Mutations in a minibinder against a Pontibacter cyclase

The target was a cyclase from Pontibacter: MGYLLIRHEVNDFDHWKTAYNEHKGAREKAGLRDLYLLQNKYNHNEVVILFETENDHRAQDFIESEDLKKAMERAGVVGMPEIRMLEGESAHV

The starting binder was: SEYELAQELRDAAFELYQAQGPHGNKDGSSMYKQLKADPSKIDEVERELEEKIKNNPAAVRAKKRLFDLAKENVEAFLRVMRVMFRFIPN

The predicted pose of the binder on its target:
Amino acid sequence: MGYLLIRHEVNDFDHWKTAYNEHKGAREKAGLRDLYLLQNKYNHNEVVILFETENDHRAQDFIESEDLKKAMERAGVVGMPEIRMLEGESAHV
Amino acid sequence: SEYELAQELRDAAFELYQAQGPHGNKDGSSMYKQLKADPSKIDEVERELEEKIKNNPAAVRAKKRLFDLAKENVEAFLRVMRVMFRFIPN
Repeated sequence: MGYLLIRHEVNDFDHWKTAYNEHKGAREKAGLRDLYLLQNKYNHNEVVILFETENDHRAQDFIESEDLKKAMERAGVVGMPEIRMLEGESAHV
Repeated sequence: SEYELAQELRDAAFELYQAQGPHGNKDGSSMYKQLKADPSKIDEVERELEEKIKNNPAAVRAKKRLFDLAKENVEAFLRVMRVMFRFIPN
């Protein structure tokens, strides 16, 4: 099972979340399913998002896309995002 | 593989960004533009960056890793850098 982790700081979480919700269609077209949207407990403008990925190629294209670049600009993402493609197994034995 | 190289590039770029702090990466857009226009300048661009960070060993290590990877596939490097350096003023 494939996963995508994105961590970045935002200038205003409420503004970012609105833009994030508006961008859901692009994530769905890329085969990404939202699993967790998390905030640093001590800095609510640091956001960690975990996605399940359907296909490595589509996920790779998404994270290199002009569309994502522009979406992050509109959402008020600051600094360099941390972006990692991951694989894993169920923690349930 | 292409996915592994792209992730290593993203990791090295982020490491360089962290080592320099929030303001140290202001040349990323200029570097991207130079290499997009003329990929054969990669050694020159690396030397210019090294002069700016030479007193920061962590940044020098991250830069070496990033550029060693970039020389394997400059197109992959440019694709990664488009998203990774978008927030740095030129």

All structures and effects described here were predicted computationally rather than measured.

The first design was Tyr3Arg/Gln7Arg, in the binder's first helix. Tyr3 lay against target Asp56, His57 and Gln60, while Gln7 touched target Arg84 and hydrogen-bonded to the Met85 backbone. The pair was predicted to reduce affinity sharply, and no reliable complex emerged. Repulsion near target Arg84 may have contributed.

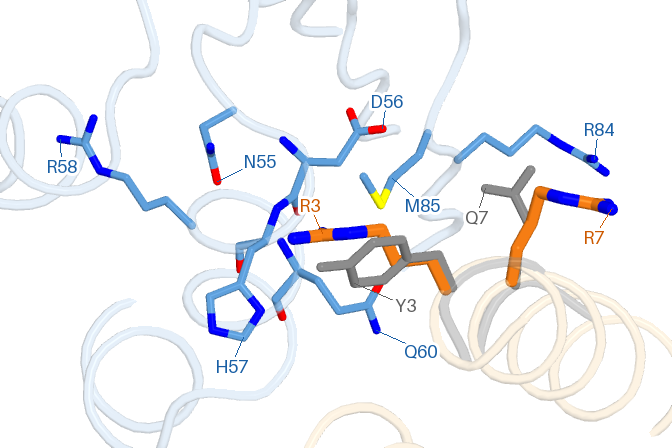
Tyr3Arg/Gln7Arg overlaid on the parent pose near target His57 and Arg84, with old side chains gray, new ones orange and target residues blue. Here and below, any dashes link polar atoms that lie close in one sampled model; the text follows the consensus of the predictions, so the two can differ.

Arg10Tyr replaced a first-helix arginine that touched target Ile63 and Ile83 and hydrogen-bonded to the latter's backbone. The change seemed to hurt badly, leaving the binder's placement uncertain. A rigid ring probably could not reproduce arginine's bond to the strand.

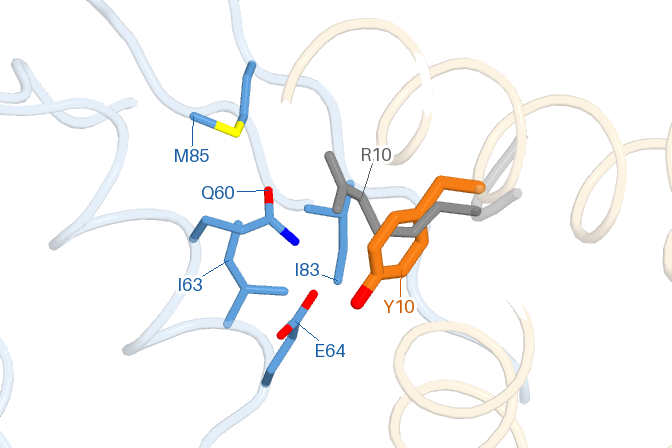
Arg10Tyr near target Ile63 and Ile83.

Gln7Leu/Arg10Leu changed both residues that bonded to the target backbone at Ile83 and Met85. This variant was predicted to associate far less readily and had no dependable pose. Leucine side chains cannot hydrogen-bond, a plausible cost at either site.

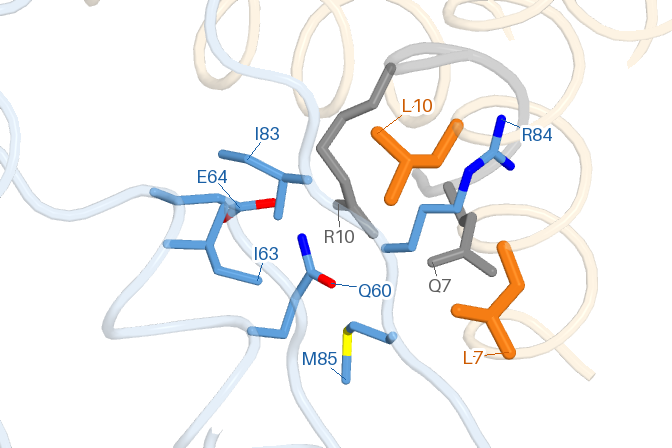
Gln7Leu/Arg10Leu near target Ile83, Arg84 and Met85.

Asp11Ala/Ala13Ser altered the first helix's salt bridge to target Arg84 and a small contact with target Met80. It was predicted to make a poorer binder, with no trustworthy placement. Either the lost bridge or a hydroxyl beside methionine could have been responsible.

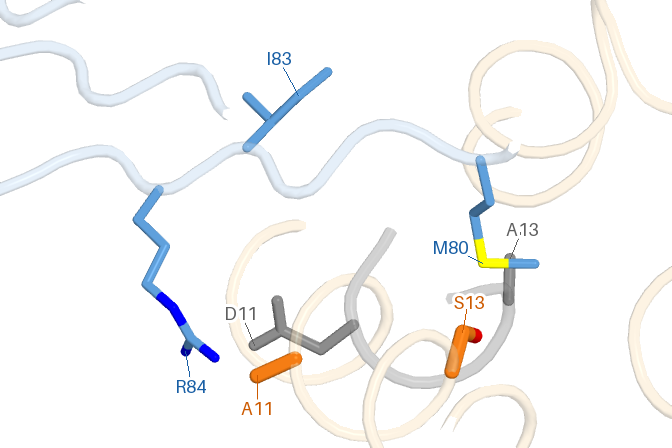
Asp11Ala/Ala13Ser near target Met80 and Arg84.

Ala13Gln/Arg82Asn changed the same alanine and a fifth-helix arginine that bonded to the target's Glu64 backbone and touched its Lys69. Predicted affinity fell steeply, and the pose was unresolved. Glutamine may have crowded target Met80, or asparagine may have fallen short of the backbone.

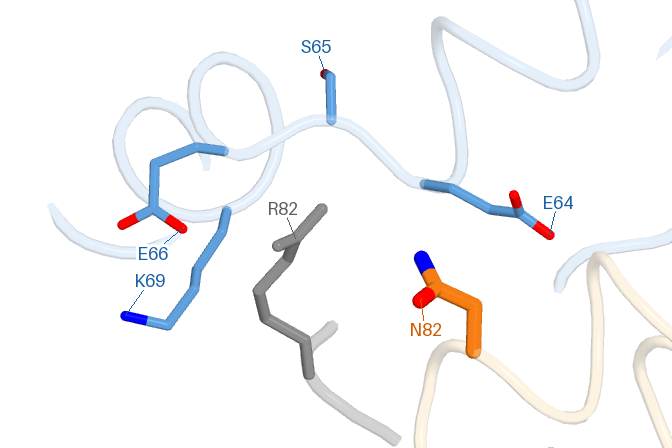
Arg82Asn overlaid on the parent pose near target Glu64 and Lys69.

In Phe14Ile/Arg86Asn, the original ring covered target Met80, Pro81 and Glu82, and the arginine met target Lys69 and Met72 while pairing with Glu73. The change seemed to do little and was not kept. Binder Ile14 retained target Met80 and Glu82, and Asn86 only Lys69. The salt bridge appeared dispensable, although new packing by binder Val83 and Met84 may have compensated.

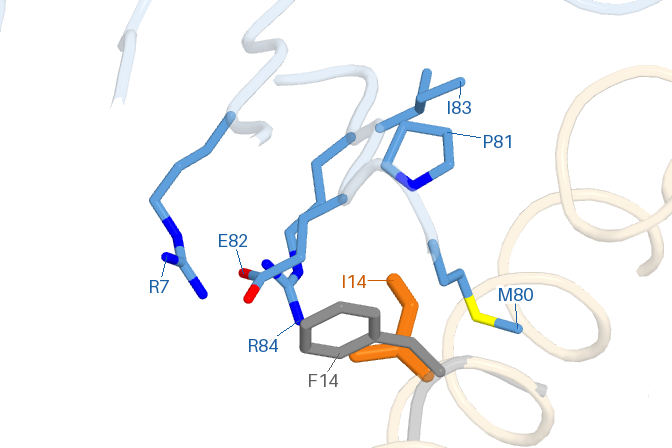
Phe14Ile near target Met80, Pro81 and Glu82.

Tyr17Ile/Phe85Ile replaced two rings, from the first and fifth helices, that rested on target Met80. The variant was predicted to associate much less readily and could not be placed reliably. The shorter, branched side chains probably enclosed that methionine less well.

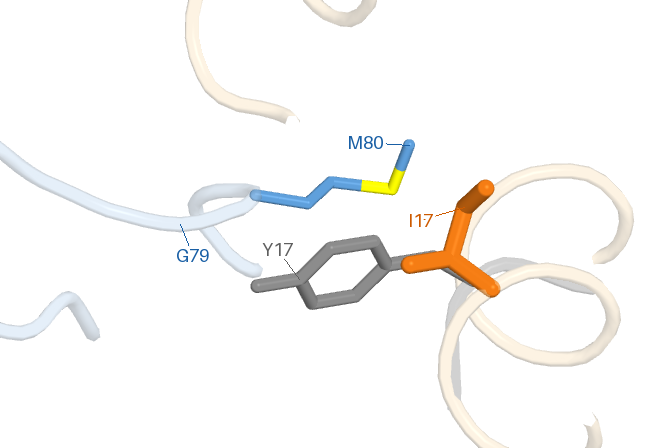
Tyr17Ile near target Gly79 and Met80.

Tyr3Pro removed the ring that lay along the target helix and hydrogen-bonded to its His57. The prediction was a poorer binder, without a convincing pose. Proline likely offered too little reach to cover that surface.

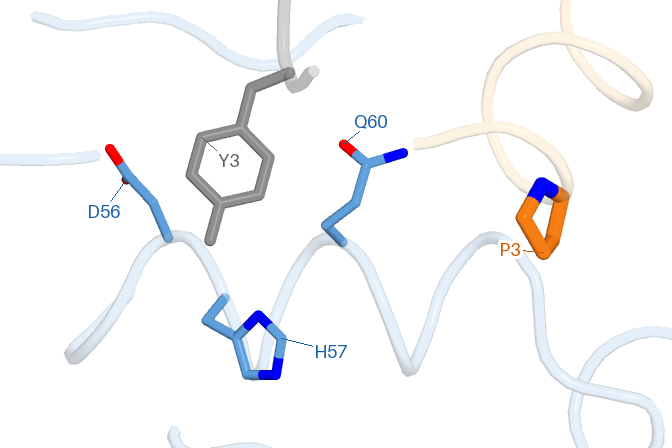
Tyr3Pro overlaid on the parent pose near target Asp56, His57 and Gln60.

Phe85Tyr/Arg86Gln changed fifth-helix neighbors, the first touching target Met80 and the second target Lys69, Met72 and Glu73. It was predicted to enhance affinity and became the parent sequence. Tyr85 stayed on the methionine, Gln86 kept only the lysine, and the following binder loop engaged: Phe87 made a backbone-to-backbone hydrogen bond with target Gly79, and Ile88 met target Gly79 and Met80. That closer fit may explain the gain, though neither mutation can be credited alone.

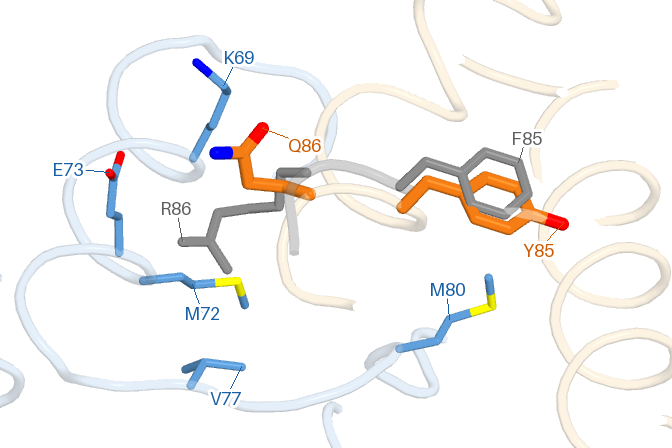
Phe85Tyr/Arg86Gln near target Lys69, Glu73 and Met80.

Tyr85Gln then took the ring away from target Met80. The change seemed to hurt. Gln85 only grazed target Lys69, and binder Arg82 lost its salt bridge to target Glu66. A flexible amide was apparently a poor substitute for an aromatic face against methionine.

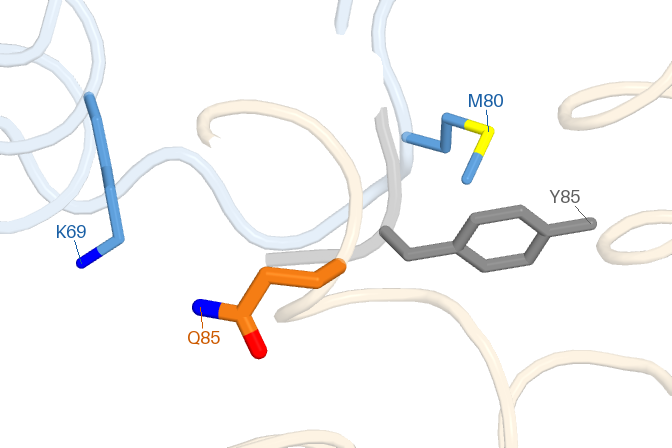
Tyr85Gln near target Lys69 and Met80.

Ala6Lys/Tyr85Trp enlarged a first-helix alanine that scarcely reached target Gln60 and Glu64, along with the tyrosine on target Met80. The variant was predicted to associate less readily. Lys6 formed a salt bridge with target Glu64, but Trp85 found no consistent contact, suggesting that the larger ring did not fit.

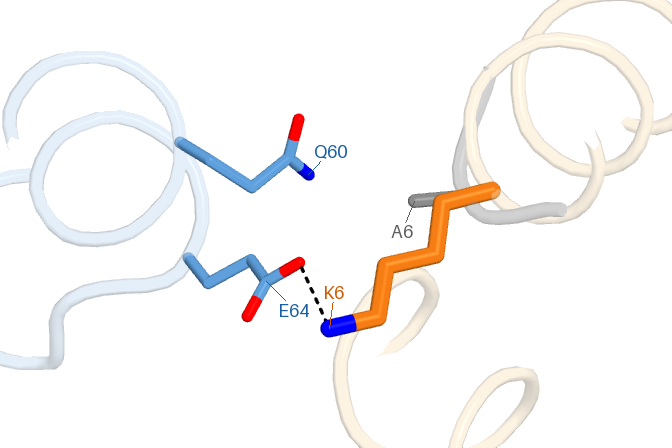
Ala6Lys near target Gln60 and Glu64.

Met84Gln replaced a fifth-helix methionine that also leaned on target Met80. Predicted binding was essentially unchanged, and the parent sequence stood. Gln84 kept the contact and hydrogen-bonded to the target's Pro81 backbone, perhaps just repaying the cost of burying an amide.

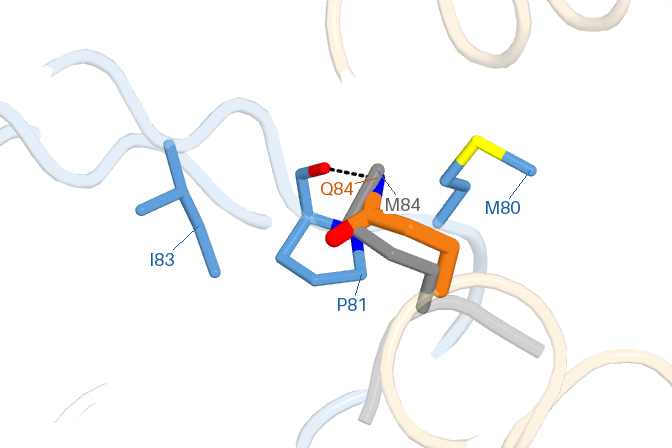
Met84Gln near target Met80 and Pro81.

Asp11Tyr exchanged the acid paired with target Arg84 for a ring. It was predicted to raise affinity and was carried forward. Tyr11 lay against that arginine, and binder Arg10 gained a hydrogen bond to target Gln60, although some contacts with target Gly79 and Met80 disappeared. Aromatic packing, possibly with a cation–pi contribution, may have been worth more than the salt bridge.

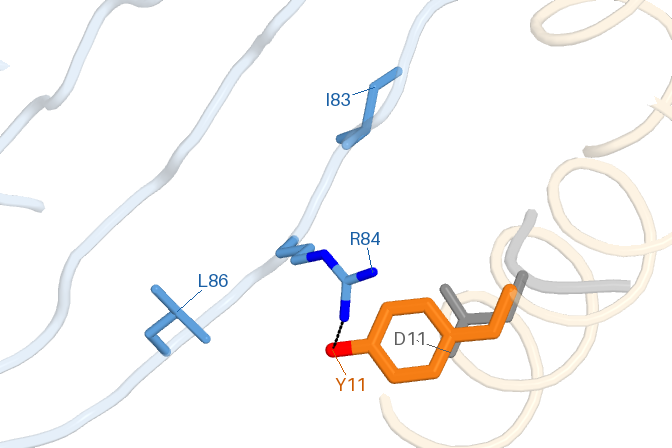
Asp11Tyr near target Ile83, Arg84 and Leu86.

Gln18Trp/Arg79Lys changed a first-helix residue with no regular target partner and the fifth-helix arginine paired with target Glu64. The change seemed to hurt. Trp18 only brushed target Arg7, Lys79 touched the glutamate without a salt bridge, and binder Arg10 lost its bond to the target's Ile83 backbone. Those polar losses probably outweighed anything the ring added.

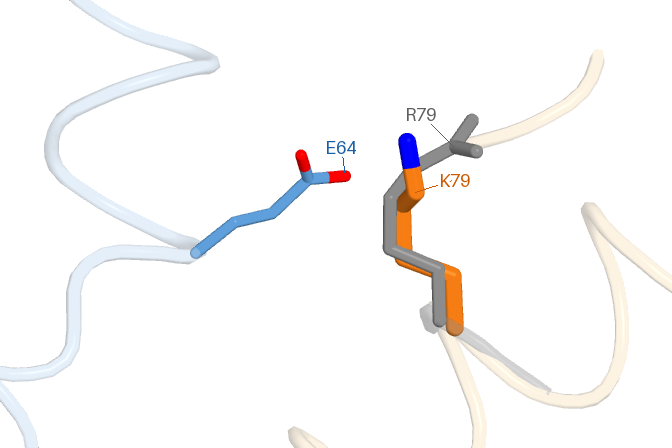
Arg79Lys near target Glu64.

Tyr3Leu/Ala76Leu replaced the tyrosine on target Asp56, His57 and Gln60, and a fifth-helix alanine with no lasting target contact. It was predicted to make a better binder and became the parent sequence. Leu3 covered the same three residues without the hydrogen bond, while Leu76 still had no stable partner on the target. The contacts do not explain the gain.

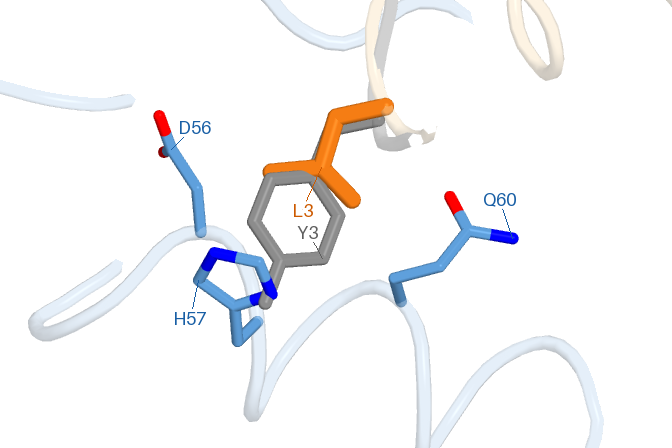
Tyr3Leu near target Asp56, His57 and Gln60.

Ile88Leu shifted a methyl branch in the binder loop lying on target Gly79 and Met80. It was predicted to reduce affinity greatly. Leu88 kept only the methionine, and binder Arg82 lost its bond to the target's Glu64 backbone, though the first helix gained some packing. Isoleucine's shape may have helped seat the loop.

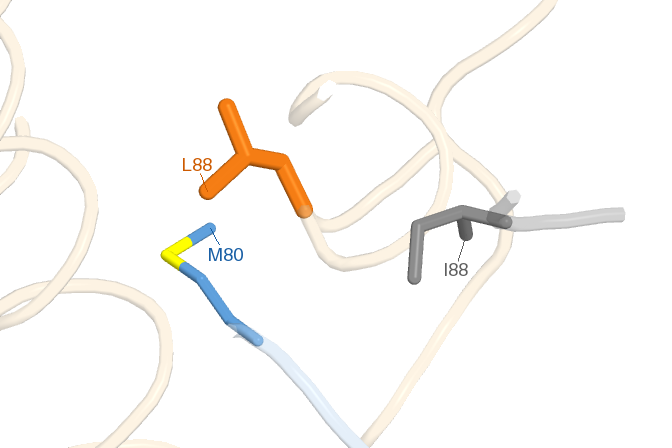
Ile88Leu near target Met80, with the old binder overlaid on the new pose.

Arg10Tyr/Ile88Leu combined that loop mutation with replacement of the arginine bonded to target Gln60 and Ile83. The pair seemed to hurt, though less than Ile88Leu alone. Tyr10 bonded to target Gln60 but not to the Ile83 backbone. Leu88 here retained both target Gly79 and Met80, so losing the glycine contact is not a general explanation for leucine's cost.

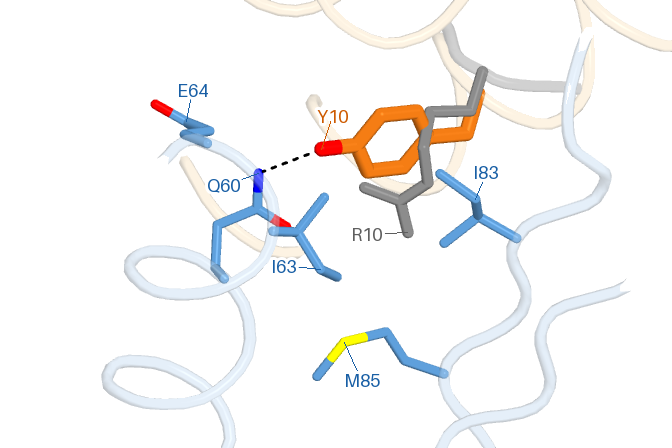
Arg10Tyr near target Gln60 and Ile83.

Leu3Pro/Ile88Leu paired the same loop mutation with replacement of the leucine spanning target Asp56, His57 and Gln60. The variant was predicted to associate far less readily. Pro3 reached only the histidine, while Leu88 kept both loop contacts. Proline's share is unclear, since Ile88Leu alone was already very costly.

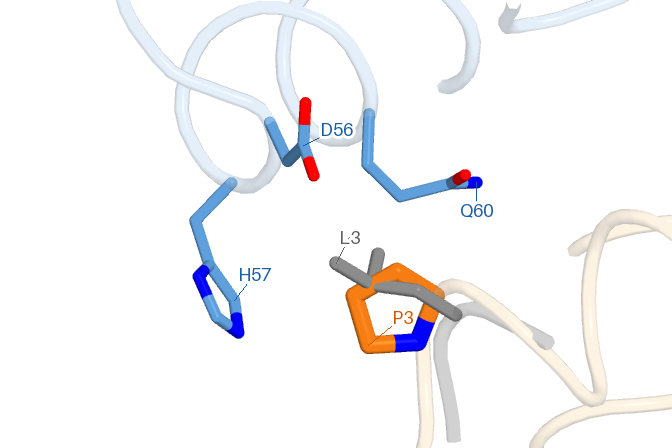
Leu3Pro near target Asp56, His57 and Gln60.

Leu3Pro/Arg10Tyr changed two first-helix residues that both met target Gln60, the arginine also bonding to the target's Ile83 backbone. It was predicted to leave a poorer binder. Pro3 touched target Asp56 and His57, and Tyr10 merely rested on target Ile83. Losing the glutamine contacts and the backbone bond probably contributed.

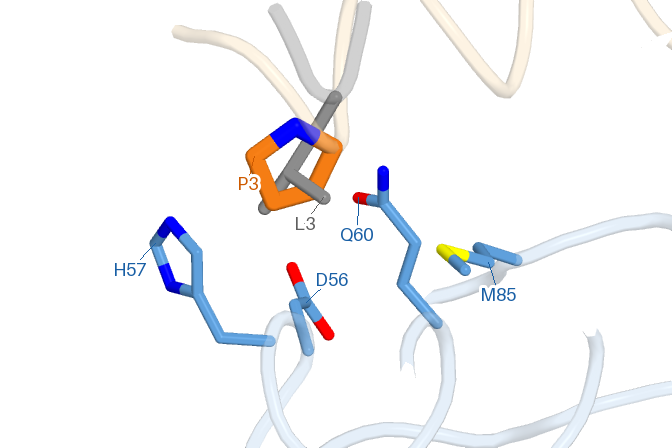
Leu3Pro near target Asp56, His57, Gln60 and Met85.

The best design overall carried Tyr3Leu/Asp11Tyr/Ala76Leu/Phe85Tyr/Arg86Gln and was predicted to bind far better than the starting binder, with a confidently modelled interface. Its sequence was: SELELAQELRYAAFELYQAQGPHGNKDGSSMYKQLKADPSKIDEVERELEEKIKNNPAAVRAKKRLFDLAKENVELFLRVMRVMYQFIPN

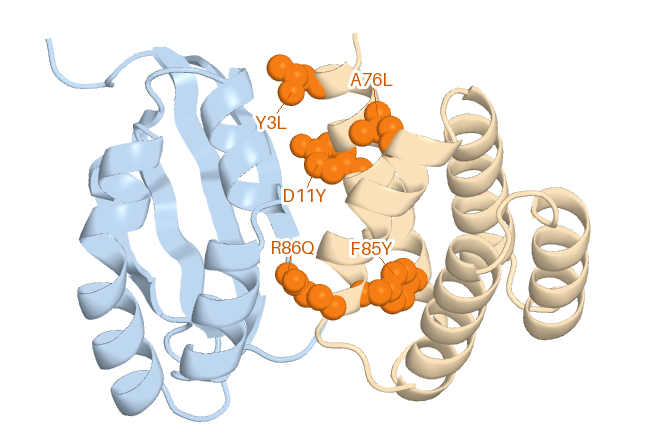
The final complex, with the target pale blue, the binder pale orange and side chains that differ from the start as orange spheres.

The predictions favored a binder that surrounded target Met80 with hydrophobic side chains, here the binder's Phe14, Tyr17, Met84, Tyr85 and Ile88. Binder position 85 preferred tyrosine to glutamine or tryptophan, and 88 preferred isoleucine to leucine, whereas 84 tolerated glutamine and 14, in a double mutant, isoleucine. Along the target strand, they favored backbone hydrogen bonds from binder Gln7 and Arg10, with a tyrosine at 11 against target Arg84. On the target helix, they favored a side chain such as leucine at binder position 3, and arginines at 79 and 82 to engage target Glu64, although those arginines were changed only in double mutants. They argued against proline at 3, replacing Arg10 or stripping the rings from 17 and 85 together, and against assuming that an added salt bridge or hydrogen bond will improve predicted binding.